# Reshaping a minibinder for MsrA

The binder covers a surface of peptide methionine sulfoxide reductase MsrA that runs from a cluster of aromatic side chains, mostly on helices, to a stretch of loops bearing proline, valine and charged groups. Two helices of the 80-residue minibinder lie across it.

Target sequence: MEPETAVFAAGCFWGVEDIFRKVKGVRETAVGYAGGHTENPAYQDACTGRTGHAEAVQVKYDPEEVSYRELLEVFWSIHDPAQVNRQGPDVGSQYRSAIFYQDERQKELAEQSKKEEQERHSRPIATEIAPAGKFWKAEDYHQKYHEKHGIACHVPNLDAIRHLMK

Starting binder: MSSSSSSEERLEEAEKKLEDYAFFFNQESDRYFKRIEVALKAGDEEEAERLFKQFETFYRKDYKELYRKWREVERAEEEQ

Folding the sequences together gives this model.
């Protein structure tokens, strides 16, 4: 069976990719840009805030080993979804919280999970739930950056999702 | 009552410091990656590696400072 695809934005994609690539059942990850309206975006384009693109991670997973719902659990656990156009120390609309769904099933699951997650936050969750458009893969030097260089962005406490990690 | 107004001023000041430093940090990161991209497209692997090392030195120092400024925002938000 071919792996399924999920696309998430939860801040700096170096750290987000490193977490997702370590989830049981995740086969491949890629970092890139999604959710905007410009074509062929580069890093500097995302920094302008006018492209609409978020830093995003594309996750290819085996649905027999990990569910989309479990990937959503990882997503909600690794960032503060109530922040607007920022994620911790990383300031800019490219660091916003977003779920880019591939089909109606993912949309329904994402919307339900957001409703449930809101109960854990006193401020409104700002996460964008939008249909996936084209995923613009970032340059190779951004891929698996933490694995290659030992440098990562802000990394949250992973205790709540440890059972999902390799 | 005046401590509430003072708390708002501390939050605004912390947010401004974070935003100003983030602008600097984003600009410098962008400059490094532009130079790295040029080197890689030219096939100059030695220059690309040199630039990656310079970026990593910058990142390890300046991201800590960015993180510290964010922590000050977080503390100020807790006072609200």

Every structure and outcome here comes from computer prediction, with nothing measured in a lab. Each candidate is built from, and compared with, the incumbent, the best design so far. Target residues are marked as such; all others belong to the binder.

## 1. L40I+L66A+E77D

This candidate is predicted to be very harmful. In the starting design, L40 rests on target Y141, L66 rests on target P89, and E77 forms a salt bridge with target R86. Reshaping one side chain and shortening two may loosen both ends of the interface, but the model finds no reliable placement to confirm this.

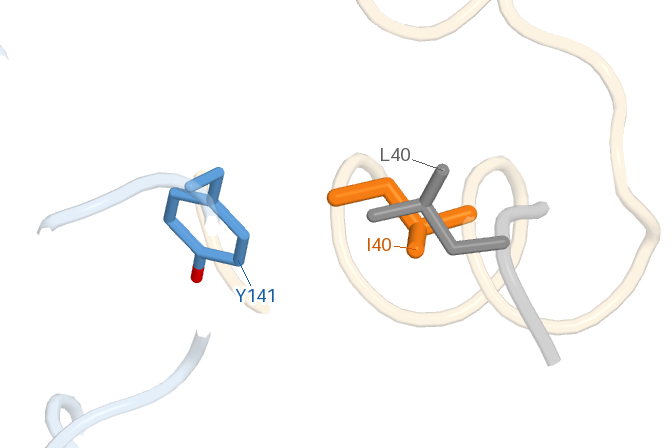
L40I beside target Y141, with the old side chain in gray, the new one in orange and the target in blue. Here and below, any dashes link polar atoms that lie close in one sampled model; only those that persist from model to model count as bonds in the text.

## 2. D30G+L40Y+W70Y

Predicted affinity rises sharply, and this becomes the incumbent. Y40 keeps leucine's contact with target Y141, reaches target D140 and hydrogen-bonds to target K148, combining a broad ring with a polar tip. G30 gives up aspartate's packing on target Q44, while Y70 leaves tryptophan's place against target G88, P89 and H154. The binder shifts, and S29 gains a hydrogen bond to target Y43. No substitution can be credited alone.

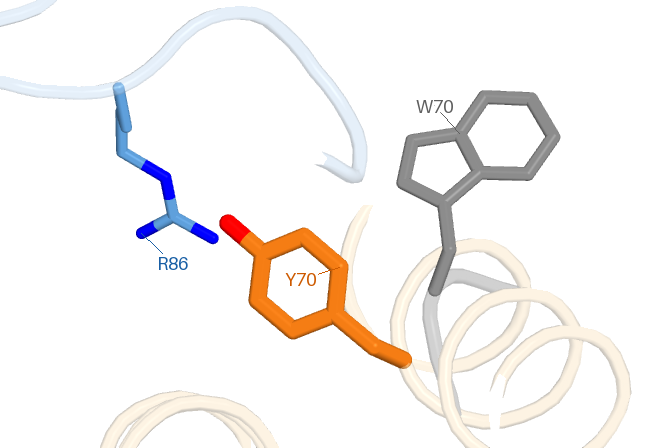
W70Y near target R86, with the old binder laid onto the new pose.

## 3. L18K+F33Q

The result is a large predicted loss. L18 had covered target V91, and F33 had nestled among target W14, Y43, Y141 and H142. Both replacements put polar groups where hydrophobic surfaces met, a plausible reason why no dependable binding mode emerges.

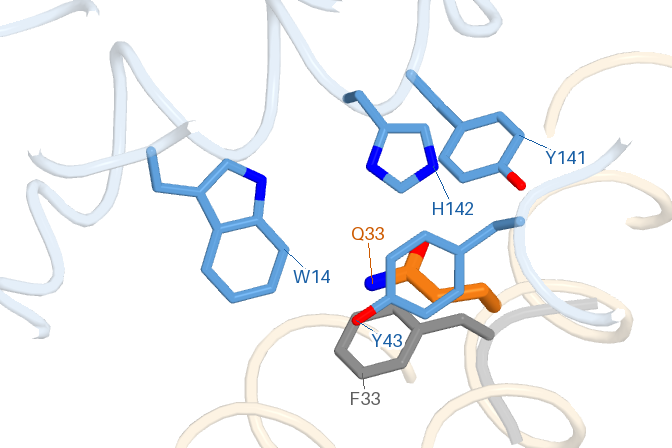
F33Q with target W14, Y43, Y141 and H142.

## 4. F52L

On its own, F52L is predicted to be harmless. Phenylalanine lay against target W14 and Y145, whereas leucine only grazes target Y141 and Y145. The ring's packing seems dispensable, and the incumbent stays.

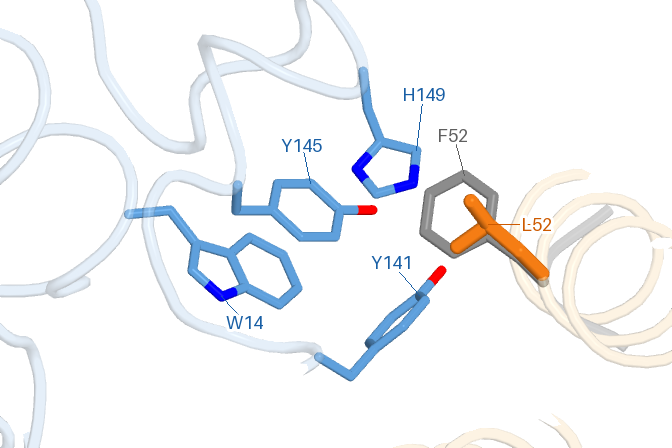
F52L with target W14, Y141, Y145 and H149.

## 5. K34E+E37I

The candidate scores level with the incumbent. E34 leans on target Q44, which lysine only brushed. I37 still meets target E139 but cannot repeat glutamate's hydrogen bond to the backbone of target Y141. As the binder moves, F55 gains contact with target W14, so gains and losses may cancel.

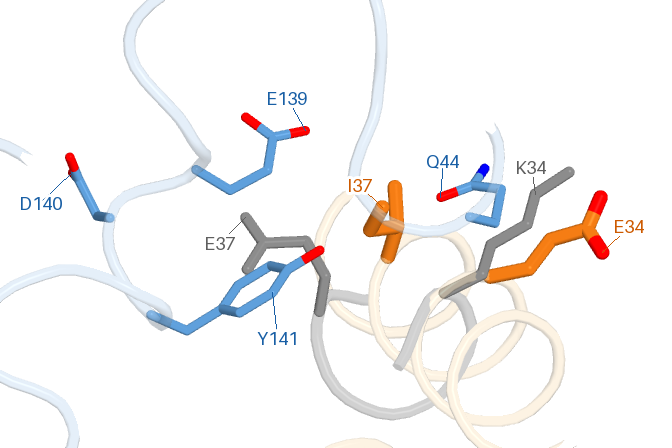
E37I and K34E with target Q44, E139 and Y141.

## 6. E19Q+K34R+Y63F

Predicted affinity hardly moves. Position 19 stays at the fringe of target V91, and R34 settles against target Q44. F63 retains the packing on target P89 but lacks the hydroxyl that bonded to its backbone, suggesting that this bond can be spared.

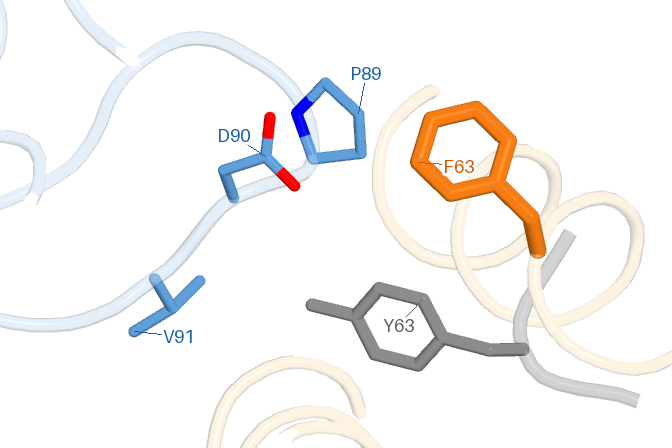
Y63F with target P89, D90 and V91.

## 7. G30S+Y63S

These substitutions leave the modelled interaction about as strong as before. Where glycine made only glancing contact, S30 packs against target Q44 and hydrogen-bonds to its backbone. S63 loses tyrosine's hold on target P89. Either the ring matters little here or the new bond and shifted pose compensate.

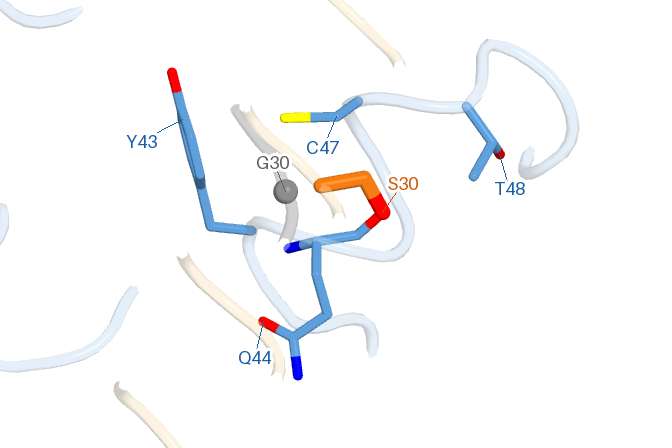
G30S with target Y43, Q44, C47 and T48.

## 8. G30Y

G30Y scores below the incumbent. The ring adds packing on target Q44 and T48, but the binder moves, separating N26 from target C47 and S29 from target Y43. That S29 bond also vanishes in harmless candidates, so it cannot explain the decline alone. Tyrosine may simply be too bulky for a spot that accepts glycine or serine.

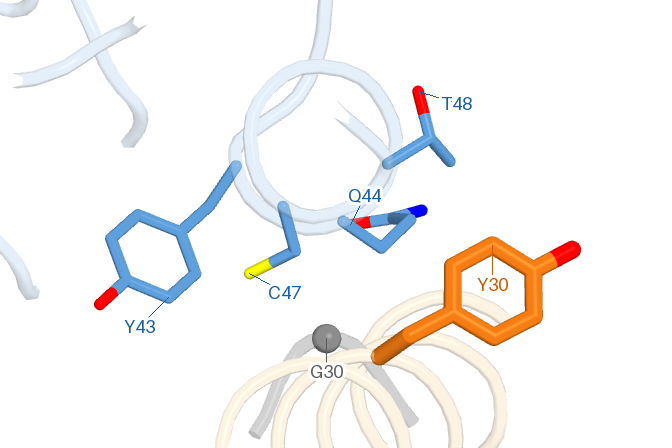
G30Y with target Y43, Q44, C47 and T48.

## 9. G30D+R31K+F33R

This combination is predicted to be severely harmful. G30 and R31 had only skimmed the target near its Q44, while F33 filled the aromatic cluster. No trustworthy pose remains. Since the starting design docked with D30, a charged arginine among the target's rings is the likeliest culprit, though it is not tested alone.

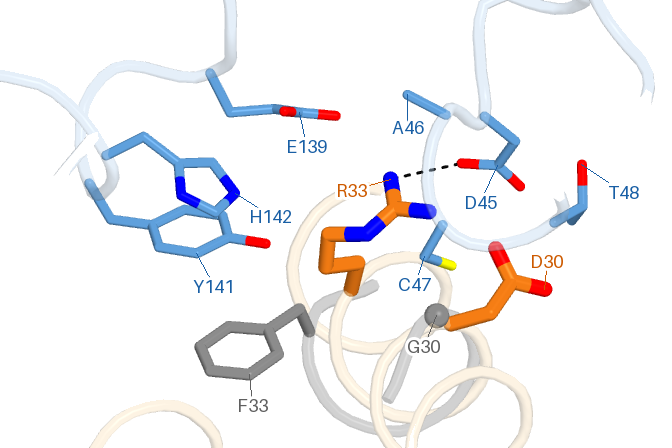
F33R and G30D with target residues including C47, E139, Y141 and H142.

## 10. N26W+E37M

Predicted affinity falls steeply. W26 spreads over target C47, D90 and Y95 but forfeits asparagine's hydrogen bond to the backbone of target V91. M37 trades a backbone bond to target Y141 for packing, and Y40 loses its bond to target K148 as the pose changes. Because isoleucine was tolerated at 37, suspicion falls more on the bulky tryptophan.

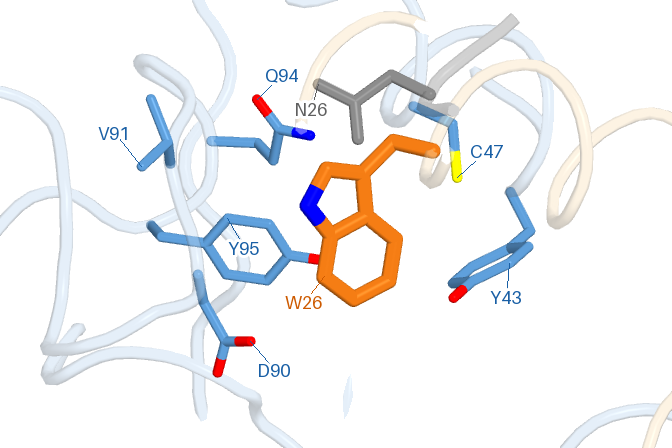
N26W with target C47, D90, V91 and Y95.

## 11. F52Y+Y63Q

There is neither a predicted gain nor a loss. Y52 exchanges contact with target W14 for packing and a backbone hydrogen bond at target Y141, while staying on target Y145. Q63 leaves target P89 and bonds to the backbone of target C153. Both positions appear accommodating.

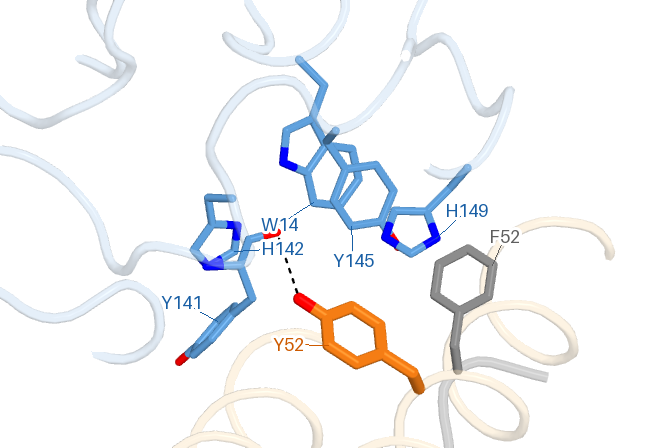
F52Y with target W14, Y141, H142 and Y145.

## 12. K34L+E37D

The modelled interaction gets stronger, and the pair is carried forward. L34 packs against target Q44, which lysine scarcely reached. The shorter D37 hydrogen-bonds to target Y141 itself, where glutamate bonded to the backbone, although it sits near the like charge of target E139. The binder resettles with F55 on target W14 and E56 on target I151. Those contacts also arose in neutral candidates, so the new bond is a more distinctive, if unproven, explanation.

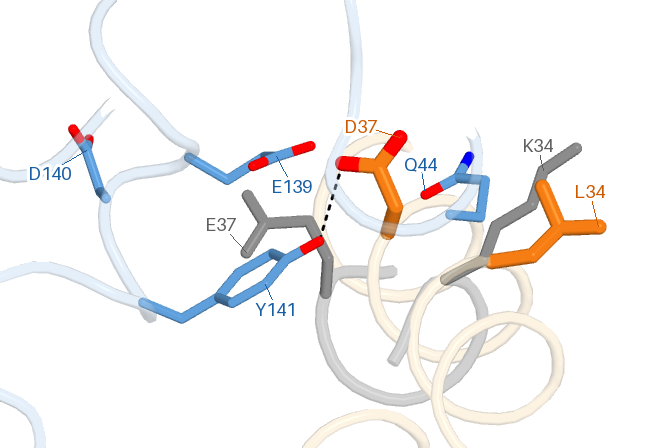
E37D and K34L with target Q44, E139, D140 and Y141.

## 13. L34R

Against the new incumbent, L34R is predicted to be harmless. Arginine lies on target Q44 as leucine did, presumably using the hydrocarbon part of its side chain. This hints that the previous gain did not require leucine specifically, although L34 is retained.

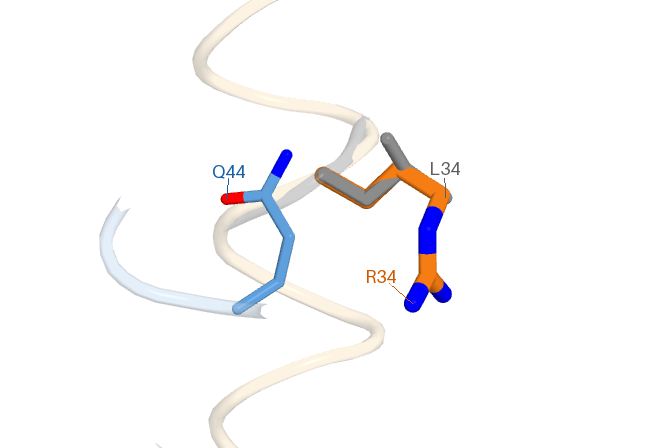
L34R beside target Q44.

## 14. F55L+E56Q

The candidate scores far below the incumbent. F55 had packed on target W14, while E56 hydrogen-bonded to target H149 and lay against target I151. Neither replacement keeps a steady contact, and Y59 also leaves target W14 as the binder shifts. This part of the second helix seems to lose its grip, though the two effects cannot be separated.

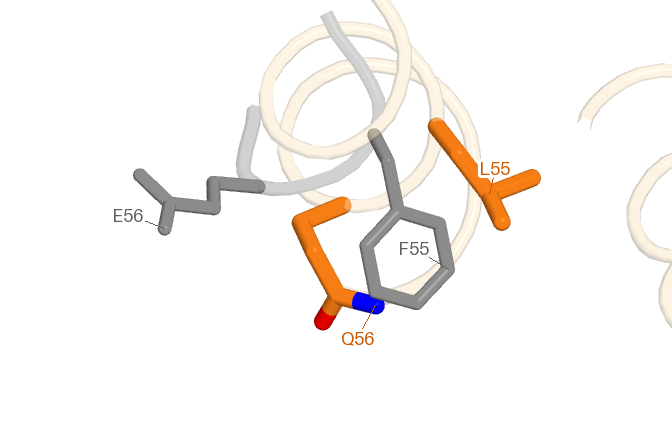
E56Q and F55L, with the old binder laid onto the new pose and no target residue close enough to draw.

## 15. D37Y

This single substitution brings a large predicted loss. It removes the like charge near target E139, but also aspartate's hydrogen bond to target Y141, and the model can no longer place the binder with confidence. Glutamate and isoleucine were accommodated earlier, so the ring's size may be the problem.

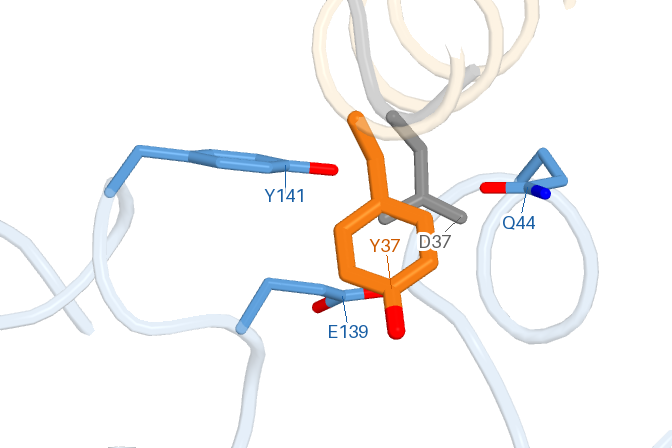
D37Y laid onto the earlier design's pose, with target Q44, E139 and Y141.

## 16. L18F+E77I

The modelled interaction gets weaker. F18 extends leucine's contact with target V91 to target P89, but I77 cannot maintain glutamate's salt bridge with target R86. The lost charge pair may outweigh the added packing, or the larger ring may itself fit poorly.

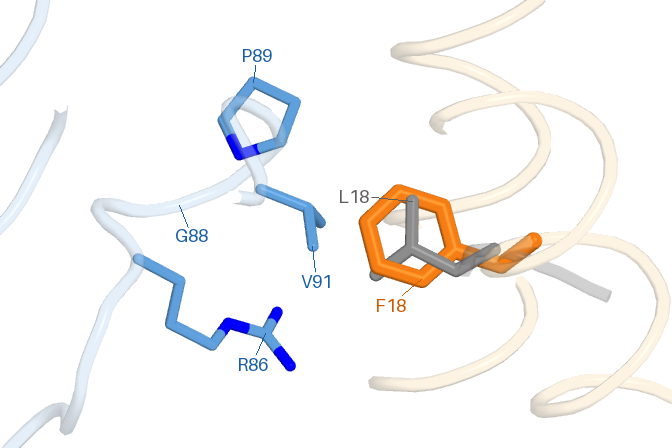
L18F with target R86, G88, P89 and V91.

## 17. E56H

E56H is predicted to be helpful and joins the incumbent. Glutamate bonded to target H149 and touched target I151. Histidine packs against both, and also packs on and hydrogen-bonds to target Y145, which F33 now reaches too. The gain belongs to this substitution, probably because a polar ring offers both a flat face and a bonding partner.

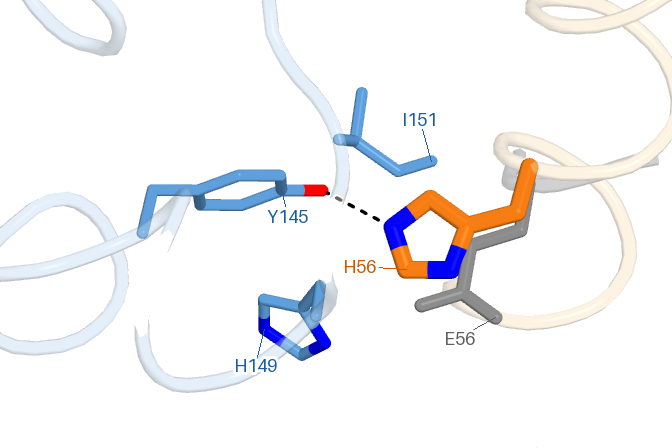
E56H with target Y145, H149 and I151.

## 18. A22Y+Y40M

Predicted affinity drops a long way. Y22 expands alanine's contact with target V91 to target D90 and Y95, hydrogen-bonding to the latter, while M40 stays on target Y141 as tyrosine did. However, N26 loses its bond to the backbone of target V91, and L66 leaves target P89. Crowding at this loop is plausible, but losing the ring at 40 could also contribute.

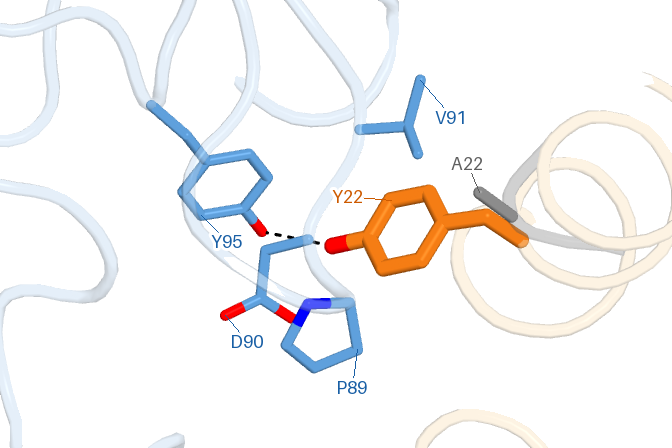
A22Y with target P89, D90, V91 and Y95.

## What this surface asks of a binder

The best design is candidate 17, which carries D30G+K34L+E37D+L40Y+E56H+W70Y. It has a confidently modelled interface and scores far above the start.

Final binder: MSSSSSSEERLEEAEKKLEDYAFFFNQESGRYFLRIDVAYKAGDEEEAERLFKQFHTFYRKDYKELYRKYREVERAEEEQ

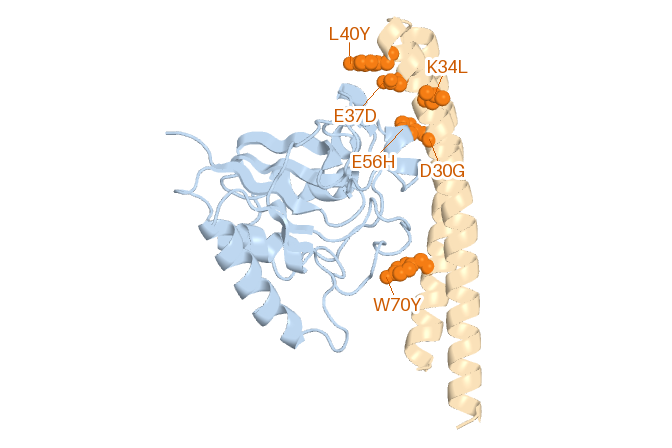
The final complex, with the target in pale blue, the binder in pale orange and side chains that differ from the start as orange spheres.

At the target's aromatic cluster, the predictions favor rings: F33 among target W14, Y43, Y141 and H142, Y40 on target Y141, and F55 and Y59 on target W14. Histidine at 56, against target Y145, H149 and I151, is the one improvement shown in isolation. Nearby, they favor a short hydrogen-bonding residue at 37 and a small one at 30.

Along the target's loops, they favor keeping L18 and a compact A22 on target V91, N26 bonded to its backbone, and E77 paired with target R86, though this evidence comes from combined substitutions. Positions 34, 52 and 63 accept varied side chains.

The predictions disfavor tyrosine at 30 or 37 and, less directly, large rings at 22 or 26, polar residues at 33, and giving up the contacts at 55 and 56. On this surface, a bigger side chain that touches more of the target often makes a design with lower predicted affinity.